Target sequence: MNKKLLFMIFTDEACKQNHAFMYALECHKKGNKVRIILEGPAAACLNRLPEDGKFSGLFKLAKKNGLIEGVCKTAAGGCSTNKKARNVARMTEAEGLELISDLNGHAGIGRFIKNGYQVLVF

Starting nanobody sequence: QVQLVESGGGLVRPGGSLRLSCAASGSISGFSFVGWYRQAPGKQRELVARIYKTGVIEYADSVKGRFTISRDNAKNAVYLQMNSLKPEDTAVYYCNAMNRREVARDYWGQGTQVTVSS

Computed backbone of the complex, before any changes:
């Protein structure tokens, strides 16, 4: 296959997050261009990295393949008084991942649509 | 629009050292990451080492403590110092860079052979 797929992950449900990463990796293995953006409540999935070996494996493999475009900056630290939100931004940077803010502080999809990406929302 | 050219590969005995260089034809300082992959015969290409533009460095478990990645933005160059080489390090080594300015674009060199053999 030779599709361009953007996985926009919003869900905070662990099972759905796992499946979104599994599908992204499957599509990548099949020869598609795949990118992943973590938005909204899904930004907090970085908190799962030290505690969930299965998710950590999926995340690290996606990251090694360059699939993780980044994390929405507002979702990672939108409430500066929220200690949990500040930790996500720090974790994002510690992973070498980008905090995306090209849509008024949020992660936009326009550049992907312009370049022929199909958008999958989870 | 960026061309990557590797050099410094060769034949070395187990326990030896090599330093790989990657010259970029243009600026790579703003790229999301730069790094090295390798591919042994009959195997999939695998990540060896990567520097993110944030400064975070990532190594494959099999090379931690033996290999060191570095970059020189003024020279548009990326380096891989390989110490304590083992026969299992034998592979073609590829320079890789990722630019995400509009949409993610990979750049790859043509590769340089590293052979570790008695």
């Amino acid at each position: 296959m030779n599709k361009k797929l953007l996985f926009m992950i919003f869900t905070d449900e662990a099972c759905k997050q796992n499946h979104a990463f599994m599908y992204a990796l499957e599509c990548h293995k099949k020869g598609n261009k795949v990118r992943i953006i973590l938005e909204g409540p899904a930004a907090a999935c970085l908190n799962r990295l030290p505690e969930d070996g299965k998710f950590s494996g999926l995340f690290k493999l996606a990251k090694k393949n360059g699939l993780i475009e980044g994390v929405c900056k507002t979702a990672a630290g939108g409430c500066s008084t929220n200690k949990k939100a500040r930790n996500v931004a720090r974790m994002t940077e510690a992973e070498g991942l980008e905090l995306i803010s090209d849509l008024n502080g949020h992660a936009g999809i326009g550049r992907f649509i312009k370049n022929g990406y199909q958008v999958l929302v989870f | 629009q960026v061309q990557l050219v590797e050099s410094g590969g060769g034949l070395v005995r187990p326990g030896g050292s090599l330093r790989l260089s990657c010259a970029a034809s243009g600026s790579i300082s703003g790229f999301s990451f730069v790094g090295w992959y390798r591919q042994a015969p009959g195997k999939q290409r695998e990540l060896v080492a990567r520097i993110y533009k944030t400064g975070v460095i990532e190594y494959a478990d099999s090379v931690k403590g033996r290999f060191t990645i570095s970059r020189d933005n003024a020279k548009n160059a990326v380096y891989l110092q390989m110490n304590s080489l083992k026969p299992e390090d034998t592979a073609v080594y590829y320079c890789n860079a990722m630019n995400r300015r509009e949409v993610a674009r990979d750049y790859w060199g043509q590769g340089t052979q590293v052979t570790v053999s008695s």

The target was a cytoplasmic protein from an unclassified Elusimicrobiota bacterium, or possibly one domain of it. Its site included a helix ending in Lys63, Lys64 and Asn65, the following loop with Gly66 and Glu69, a stretch from Glu93 to Glu98, and the region from Arg111 to Tyr117. Lys33 and Arg35 lay on a nearby strand.

The starting nanobody met the target's Lys63 and Lys64 with its framework and CDR2, Gly66 and Glu98 with CDR1, and Arg35, Glu69 and the Arg111 helix with CDR3. Numbering runs sequentially along each chain and follows no antibody scheme. Every structure and every verdict on binding here was computed, not measured. Each variant was made from, and compared with, the incumbent, the best design up to that point.

## Variant 1: Y52F, E58P

In CDR2, Tyr52 packed against the target's Lys63 and Gly96, while Glu58 only grazed Lys63 and Lys64. With Y52F and E58P, the design ranked far worse and had no reliable pose. Losing the tyrosine hydroxyl may have mattered, or proline may have distorted the strand at position 58.

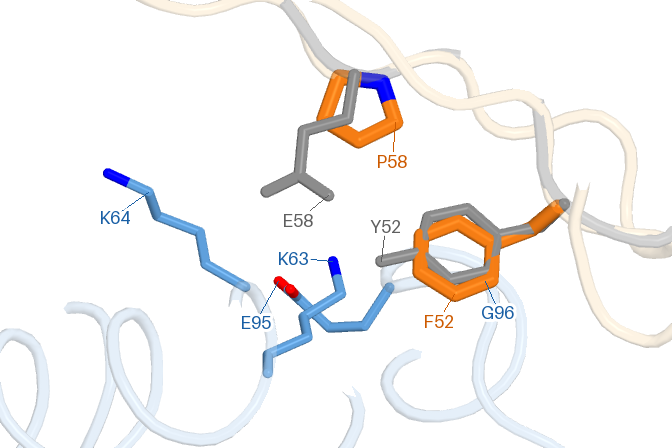
Y52F and E58P overlaid on the earlier pose near target Lys63, Lys64 and Gly96, with old side chains gray, new ones orange and target residues blue. Throughout, dashed lines are the polar contacts of just the one model drawn; some don't hold up in repeat predictions, and the text doesn't count them.

## Variant 2: M98H, R100T

Both substitutions fell in CDR3. Met98 brushed the target's Arg35 and Gly66. Arg100 formed a salt bridge with target Glu69 and a hydrogen bond to the Gly66 backbone, though it sat near the like-charged Arg35.

Predicted binding was weaker. His98 hydrogen-bonded to target Arg35 and Glu69, and Thr100 still packed on Glu69, but the salt bridge was gone. The new contacts perhaps could not make up for arginine's charge and reach.

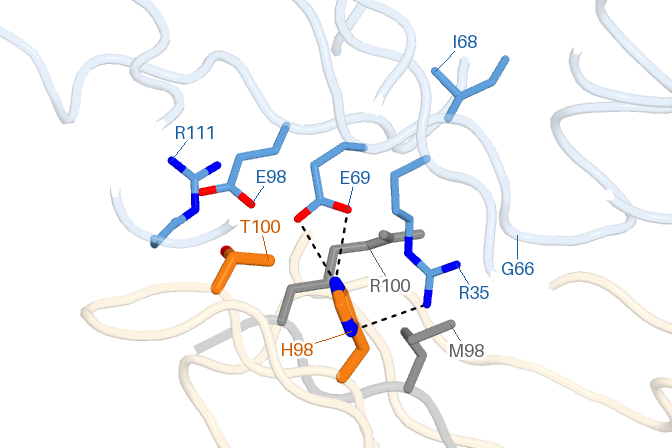
R100T and M98H with target Arg35, Gly66 and Glu69.

## Variant 3: Y52K, V56I

These substitutions replaced the CDR2 tyrosine lying on target Lys63 and Gly96, and the valine lying on Ala94 and Gly96. The variant came out far behind in the prediction, without a trustworthy pose. A lysine could have been repelled by the target's Lys63, and isoleucine may have crowded the neighboring backbone.

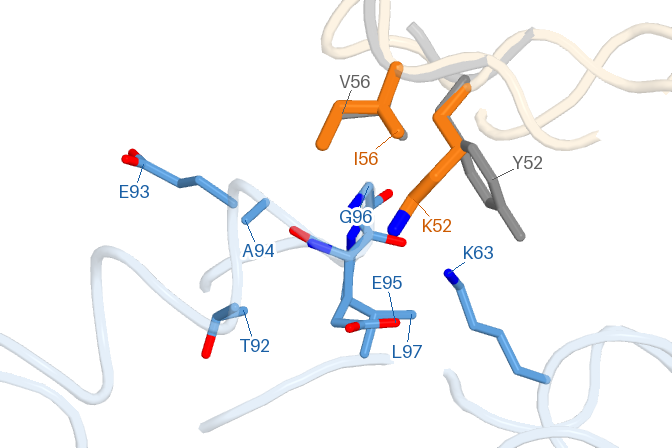
Y52K and V56I overlaid on the earlier pose, near target Lys63, Ala94 and Gly96.

## Variant 4: Y52S, K53N, R100G

Besides shortening Tyr52, this variant replaced Lys53 and Arg100, which formed salt bridges with the target's Glu98 and Glu69, respectively. The modelled interface deteriorated sharply, and no dependable pose remained. Removing an aromatic ring and two charge pairs together was probably too much, although their shares could not be separated.

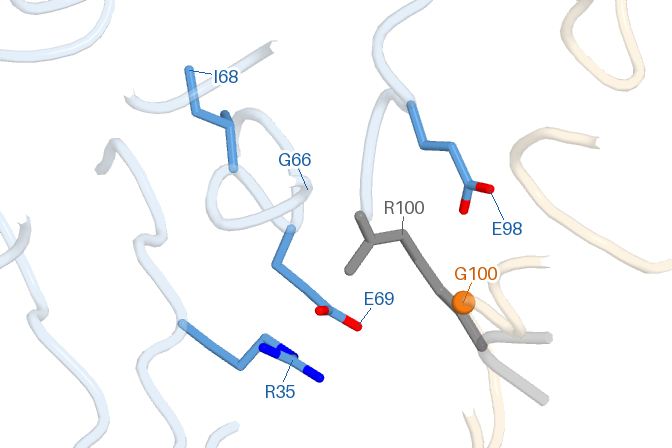
R100G overlaid on the earlier pose, near target Arg35, Glu69 and Glu98.

## Variant 5: T54N, R105K

Thr54 in CDR2 lightly touched the target's Glu93, Gly96 and Leu97, and Arg105 in CDR3 had no lasting contact. The variant ranked better and became the incumbent.

Asn54 hydrogen-bonded to the backbone of target Glu93, while Lys105 still made no steady contact. The amide's longer reach was the likelier source of the gain, though it was not tested alone. Elsewhere, the binder's Lys53 stopped packing on Glu98, and its Glu102 lost a hydrogen bond to Asn115.

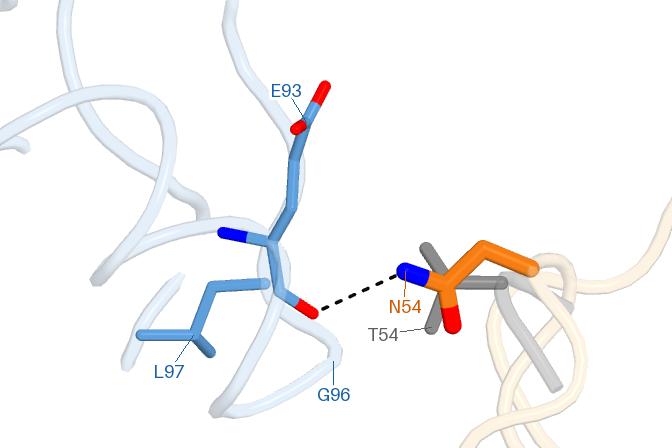
T54N beside target Glu93, Gly96 and Leu97.

## Variant 6: Y52F, M98F

Phenylalanine replaced both Tyr52, which rested on target Lys63 and Gly96, and Met98, which skimmed Arg35 and Gly66. Predicted binding was much weaker, and the binder could not be placed with confidence. This second setback with Y52F suggested a role for the hydroxyl, but a rigid ring at position 98 might also have fitted poorly.

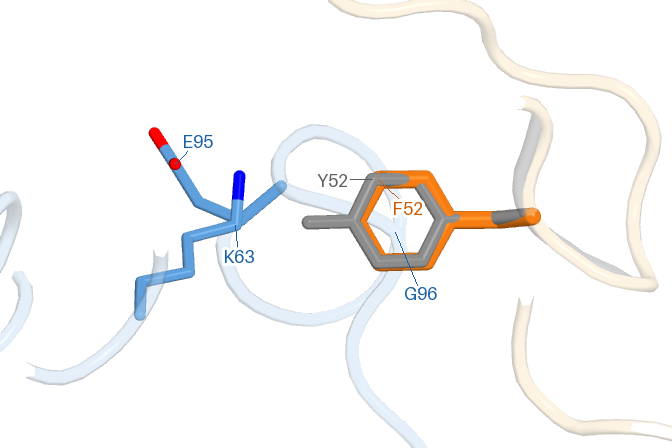
Y52F overlaid on the earlier pose, near target Lys63, Glu95 and Gly96.

## Variant 7: E58Q, R100S, E102K

In the incumbent, Glu58 formed a salt bridge with target Lys63 and Arg100 formed one with Glu69, while the Glu102 backbone hydrogen-bonded to Arg111. Replacing all three sent the design far down the ranking, with no credible pose. The likely cost was two lost charge pairs, plus a new positive charge near the target's basic Arg111 helix.

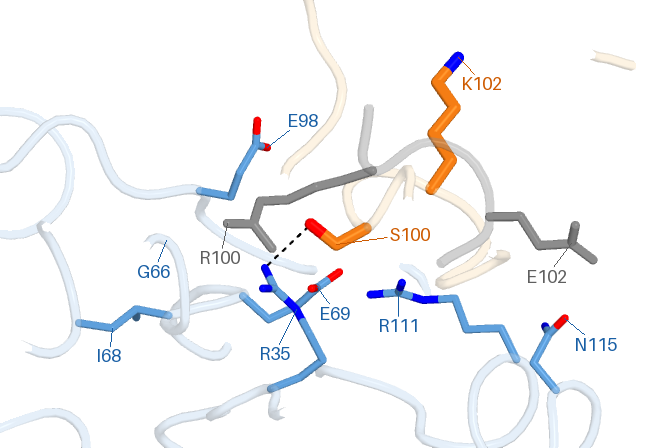
R100S and E102K with target Glu69, Arg111 and Asn115.

## Variant 8: S32Y, F33L

In CDR1, Ser32 hydrogen-bonded to the target's Glu98, and Phe33 packed on Gly66. The pair of substitutions came out far behind, and the predicted placement was uncertain. Tyrosine may have been too large for the serine's space. Glycine leaves the backbone exposed, and leucine may have covered it less well than a flat ring.

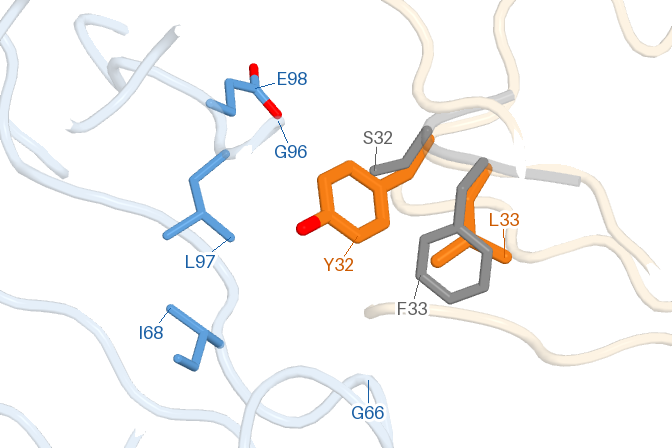
S32Y and F33L near target Gly66 and Glu98.

## Variant 9: R50E, E58Y, M98I

Arg50 in CDR2 hydrogen-bonded to the backbone of target Lys63 and Lys64. It was replaced along with Glu58, the charge partner of Lys63, and the peripheral Met98. The modelled interface deteriorated badly and gave no reliable pose. The end of a helix exposes carbonyl oxygens, to which arginine can donate hydrogen bonds and glutamate cannot, so R50E was a plausible contributor.

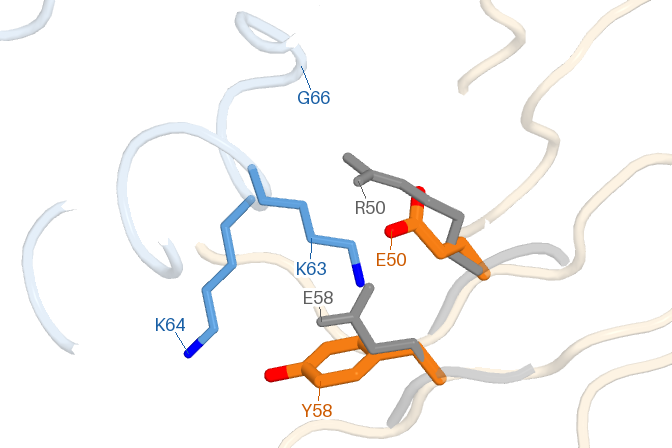
R50E and E58Y overlaid on the earlier pose, near target Lys63, Lys64 and Gly66.

## Variant 10: F33Y, V103P

Phe33 in CDR1 lay on the target's Gly66, and Val103 in CDR3 packed against Arg111, Asn115 and Tyr117. Predicted binding was stronger, and both substitutions were carried forward.

Tyr33 kept the Gly66 contact, whereas Pro103 had no steady partner. The binder's Arg101 gained salt bridges to target Glu69 and Glu98, and its Arg100 gained a backbone hydrogen bond to Arg111, although Lys53 lost its bridge to Glu98. Proline may have reshaped CDR3 to present its arginines better, but the added hydroxyl could also have contributed.

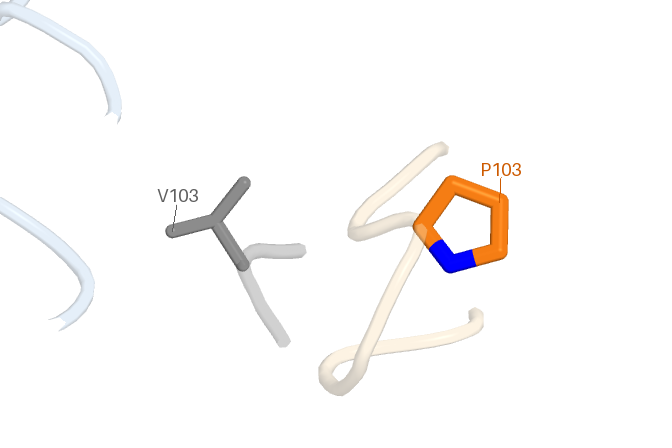
V103P, with the old binder laid onto the new pose and no target residue close enough to draw.

## Variant 11: R50L, V56T, R100Q

Arg50 bonded to the target backbone at Lys63 and Lys64, Val56 packed on Gly96, and Arg100 paired with Glu69 and bonded to the backbone at Gly66 and Ile68. With all three replaced, the variant ranked far worse and lacked a convincing pose. Leucine has no side-chain donor and glutamine no charge, so two polar anchors were probably compromised at once.

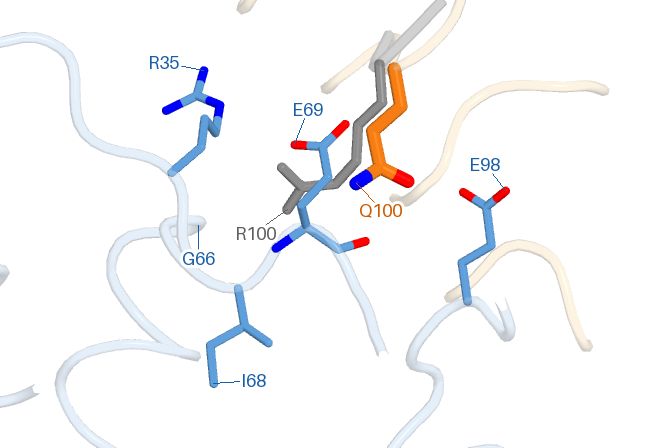
R100Q overlaid on the earlier pose, near target Gly66, Ile68 and Glu69.

## Variant 12: R50Y, R101K, E102F

This variant changed Arg50 at the end of the target's Lys64 helix, Arg101, which bridged to Glu69 and Glu98, and Glu102, which grazed Lys114 and Asn115. It fell far behind in the prediction, with its pose unresolved. Tyrosine and lysine can both donate hydrogen bonds, but perhaps neither could serve two partners as arginine had.

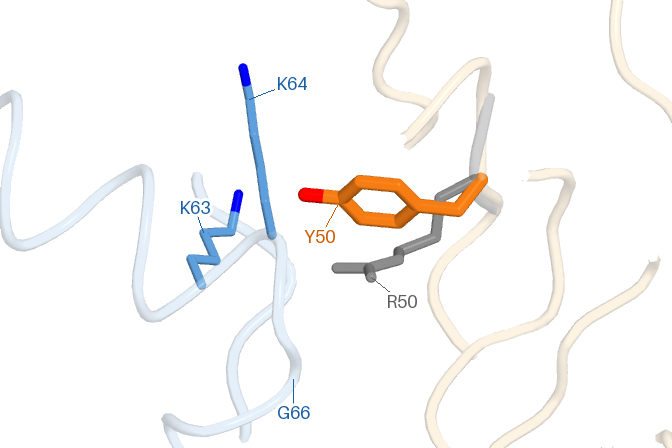
R50Y overlaid on the earlier pose, near target Lys63, Lys64 and Gly66.

## Variant 13: Y33E, V56H

Tyr33 and Val56 each covered a target glycine, Gly66 and Gly96 respectively. After Y33E and V56H, predicted binding was far weaker and no pose could be trusted. Glutamate probably made a poor substitute for a ring against exposed backbone, and histidine may have been too bulky for the valine's place.

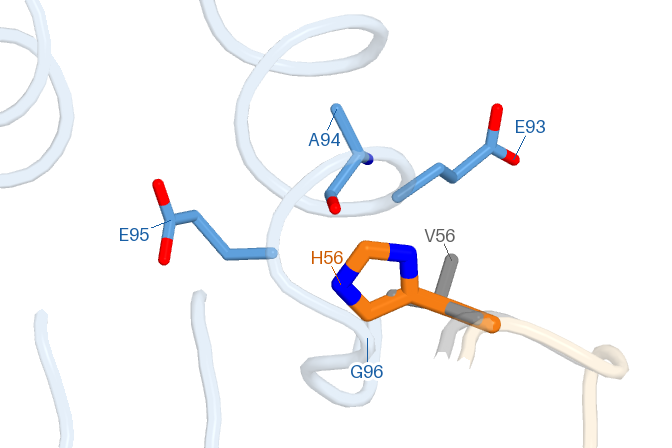
V56H beside target Glu93, Ala94, Glu95 and Gly96.

## Variant 14: R50S, E58R

Both original residues engaged target Lys63, Arg50 through its backbone and Glu58 through its charge. The modelled interface deteriorated greatly, leaving the placement in doubt. Serine was presumably too short to reach the backbone, while Arg58 would have put a positive charge beside the target's lysine.

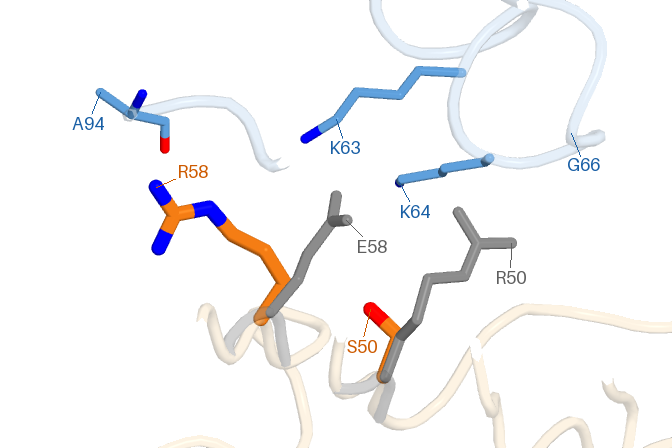
E58R and R50S overlaid on the earlier pose, near target Lys63 and Lys64.

## Variant 15: K53R, E102I, A104G

Lys53 in CDR2 and Ala104 in CDR3 had no lasting target contacts by this stage, and Glu102 only brushed Lys114 and Asn115. The variant came out ahead in the prediction and took over as incumbent.

Arg53 formed a salt bridge with target Glu98, the Gly104 backbone hydrogen-bonded to target Lys33, and Ile102 just touched Asn115. The binder's Pro103 now packed on Arg111 and Phe112. Its Arg100 gained a bridge to Glu98 and no longer sat near Arg35, though it lost its bond to Gly66. Arginine's reach and glycine's flexibility may both have helped, but no substitution was isolated.

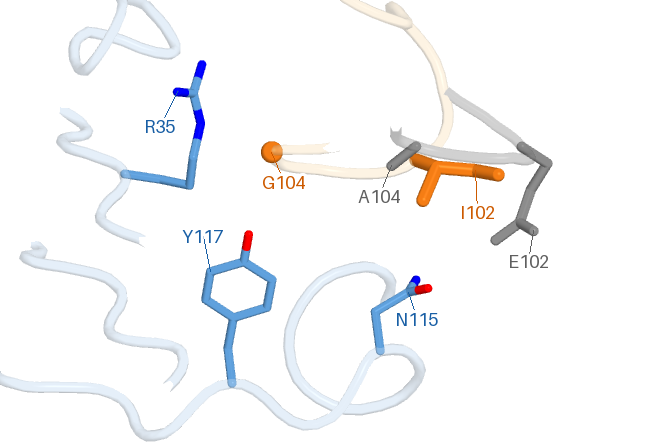
A104G and E102I near target Arg35, Asn115 and Tyr117, with the old binder laid onto the new pose.

## Variant 16: P103V, D106E

Pro103 packed against the target's Arg111, Phe112, Asn115 and Tyr117, and its backbone hydrogen-bonded to Tyr117. Asp106 had no steady contact. The two substitutions made the design rank worse.

Val103 packed on the same four residues but lacked the hydrogen bond, and Glu106 found no partner. The binder's Arg100 lost its bridge to target Glu98 and again lay near Arg35. As in variant 10, this suggested that proline helped by shaping the loop.

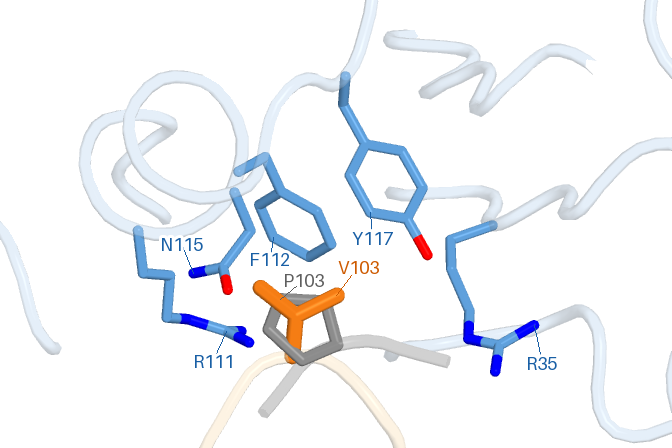
P103V with target Arg111, Phe112, Asn115 and Tyr117.

## Variant 17: Y52Q, V56T

Tyr52 now hydrogen-bonded to target Lys63 and packed on Gly96, next to Val56 on Ala94 and Gly96. Predicted binding dropped steeply with these substitutions, and no reliable pose emerged. Glutamine lacks the ring and threonine swaps a methyl for a hydroxyl, so the nonpolar cover over the target's Gly96 probably suffered.

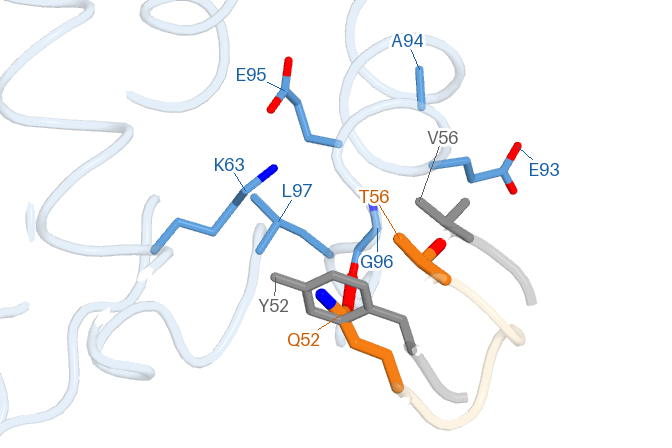
Y52Q and V56T near target Lys63, Ala94 and Gly96.

## Variant 18: R50Y, R53Y, E58S

Three charged CDR2 residues were replaced: Arg50, bonded to the target backbone at Lys63 and Lys64, and Arg53 and Glu58, paired with Glu98 and Lys63 respectively. The design ranked far worse, with no settled pose. Hydroxyl groups apparently could not stand in for this network of charged contacts.

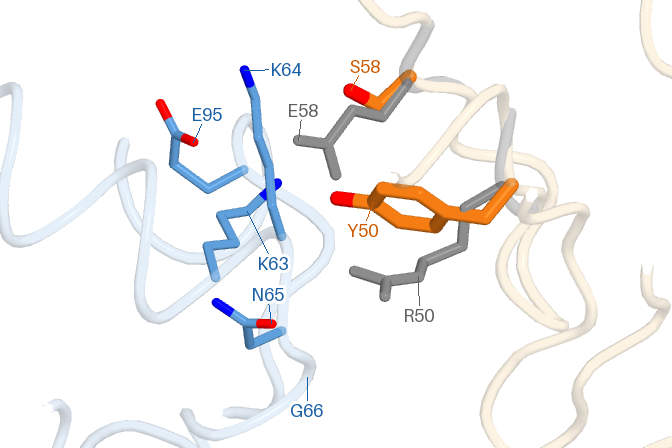
R50Y and E58S overlaid on the earlier pose, near target Lys63, Lys64 and Asn65.

## The resulting design

Variant 15 was the best overall. It carried F33Y, K53R, T54N, E102I, V103P, A104G and R105K, ranked far better than the start, and had a confidently predicted interface.

Final sequence: QVQLVESGGGLVRPGGSLRLSCAASGSISGFSYVGWYRQAPGKQRELVARIYRNGVIEYADSVKGRFTISRDNAKNAVYLQMNSLKPEDTAVYYCNAMNRRIPGKDYWGQGTQVTVSS

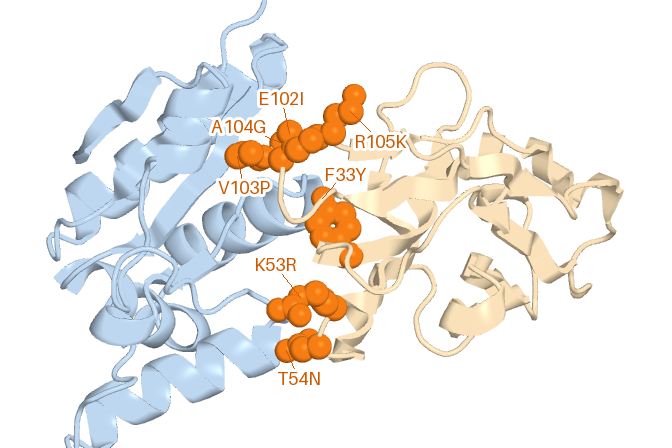
The final complex, with the target pale blue, the binder pale orange and the side chains that differ from the start as orange spheres.

## What the target wants

The predictions favored a binder that held the end of the target's Lys63–Lys64 helix, with Arg50 and framework Tyr37 bonding to its backbone, Leu47 packing on Lys64, and Glu58 pairing with Lys63. They also favored close cover over the target's glycines: an aromatic ring at binder position 33 for Gly66, and Tyr52 with the compact Val56 for Gly96.

Target Glu98 was best matched by arginines at binder positions 53 and 100, and the Glu93 backbone by Asn54. In CDR3, the models preferred Pro103 against the target's Arg111–Tyr117 patch, with Gly104 bonding to target Lys33.

Every variant that replaced the binder's Arg50, Tyr52, Val56, Glu58 or Arg100 fell behind, even with conservative substitutions. Since each carried several changes, the evidence against any single one was indirect. The predictions argued for preserving these residues, avoiding positive charge beside target Lys63 and Arg35, and seeking gains at loosely engaged positions around them.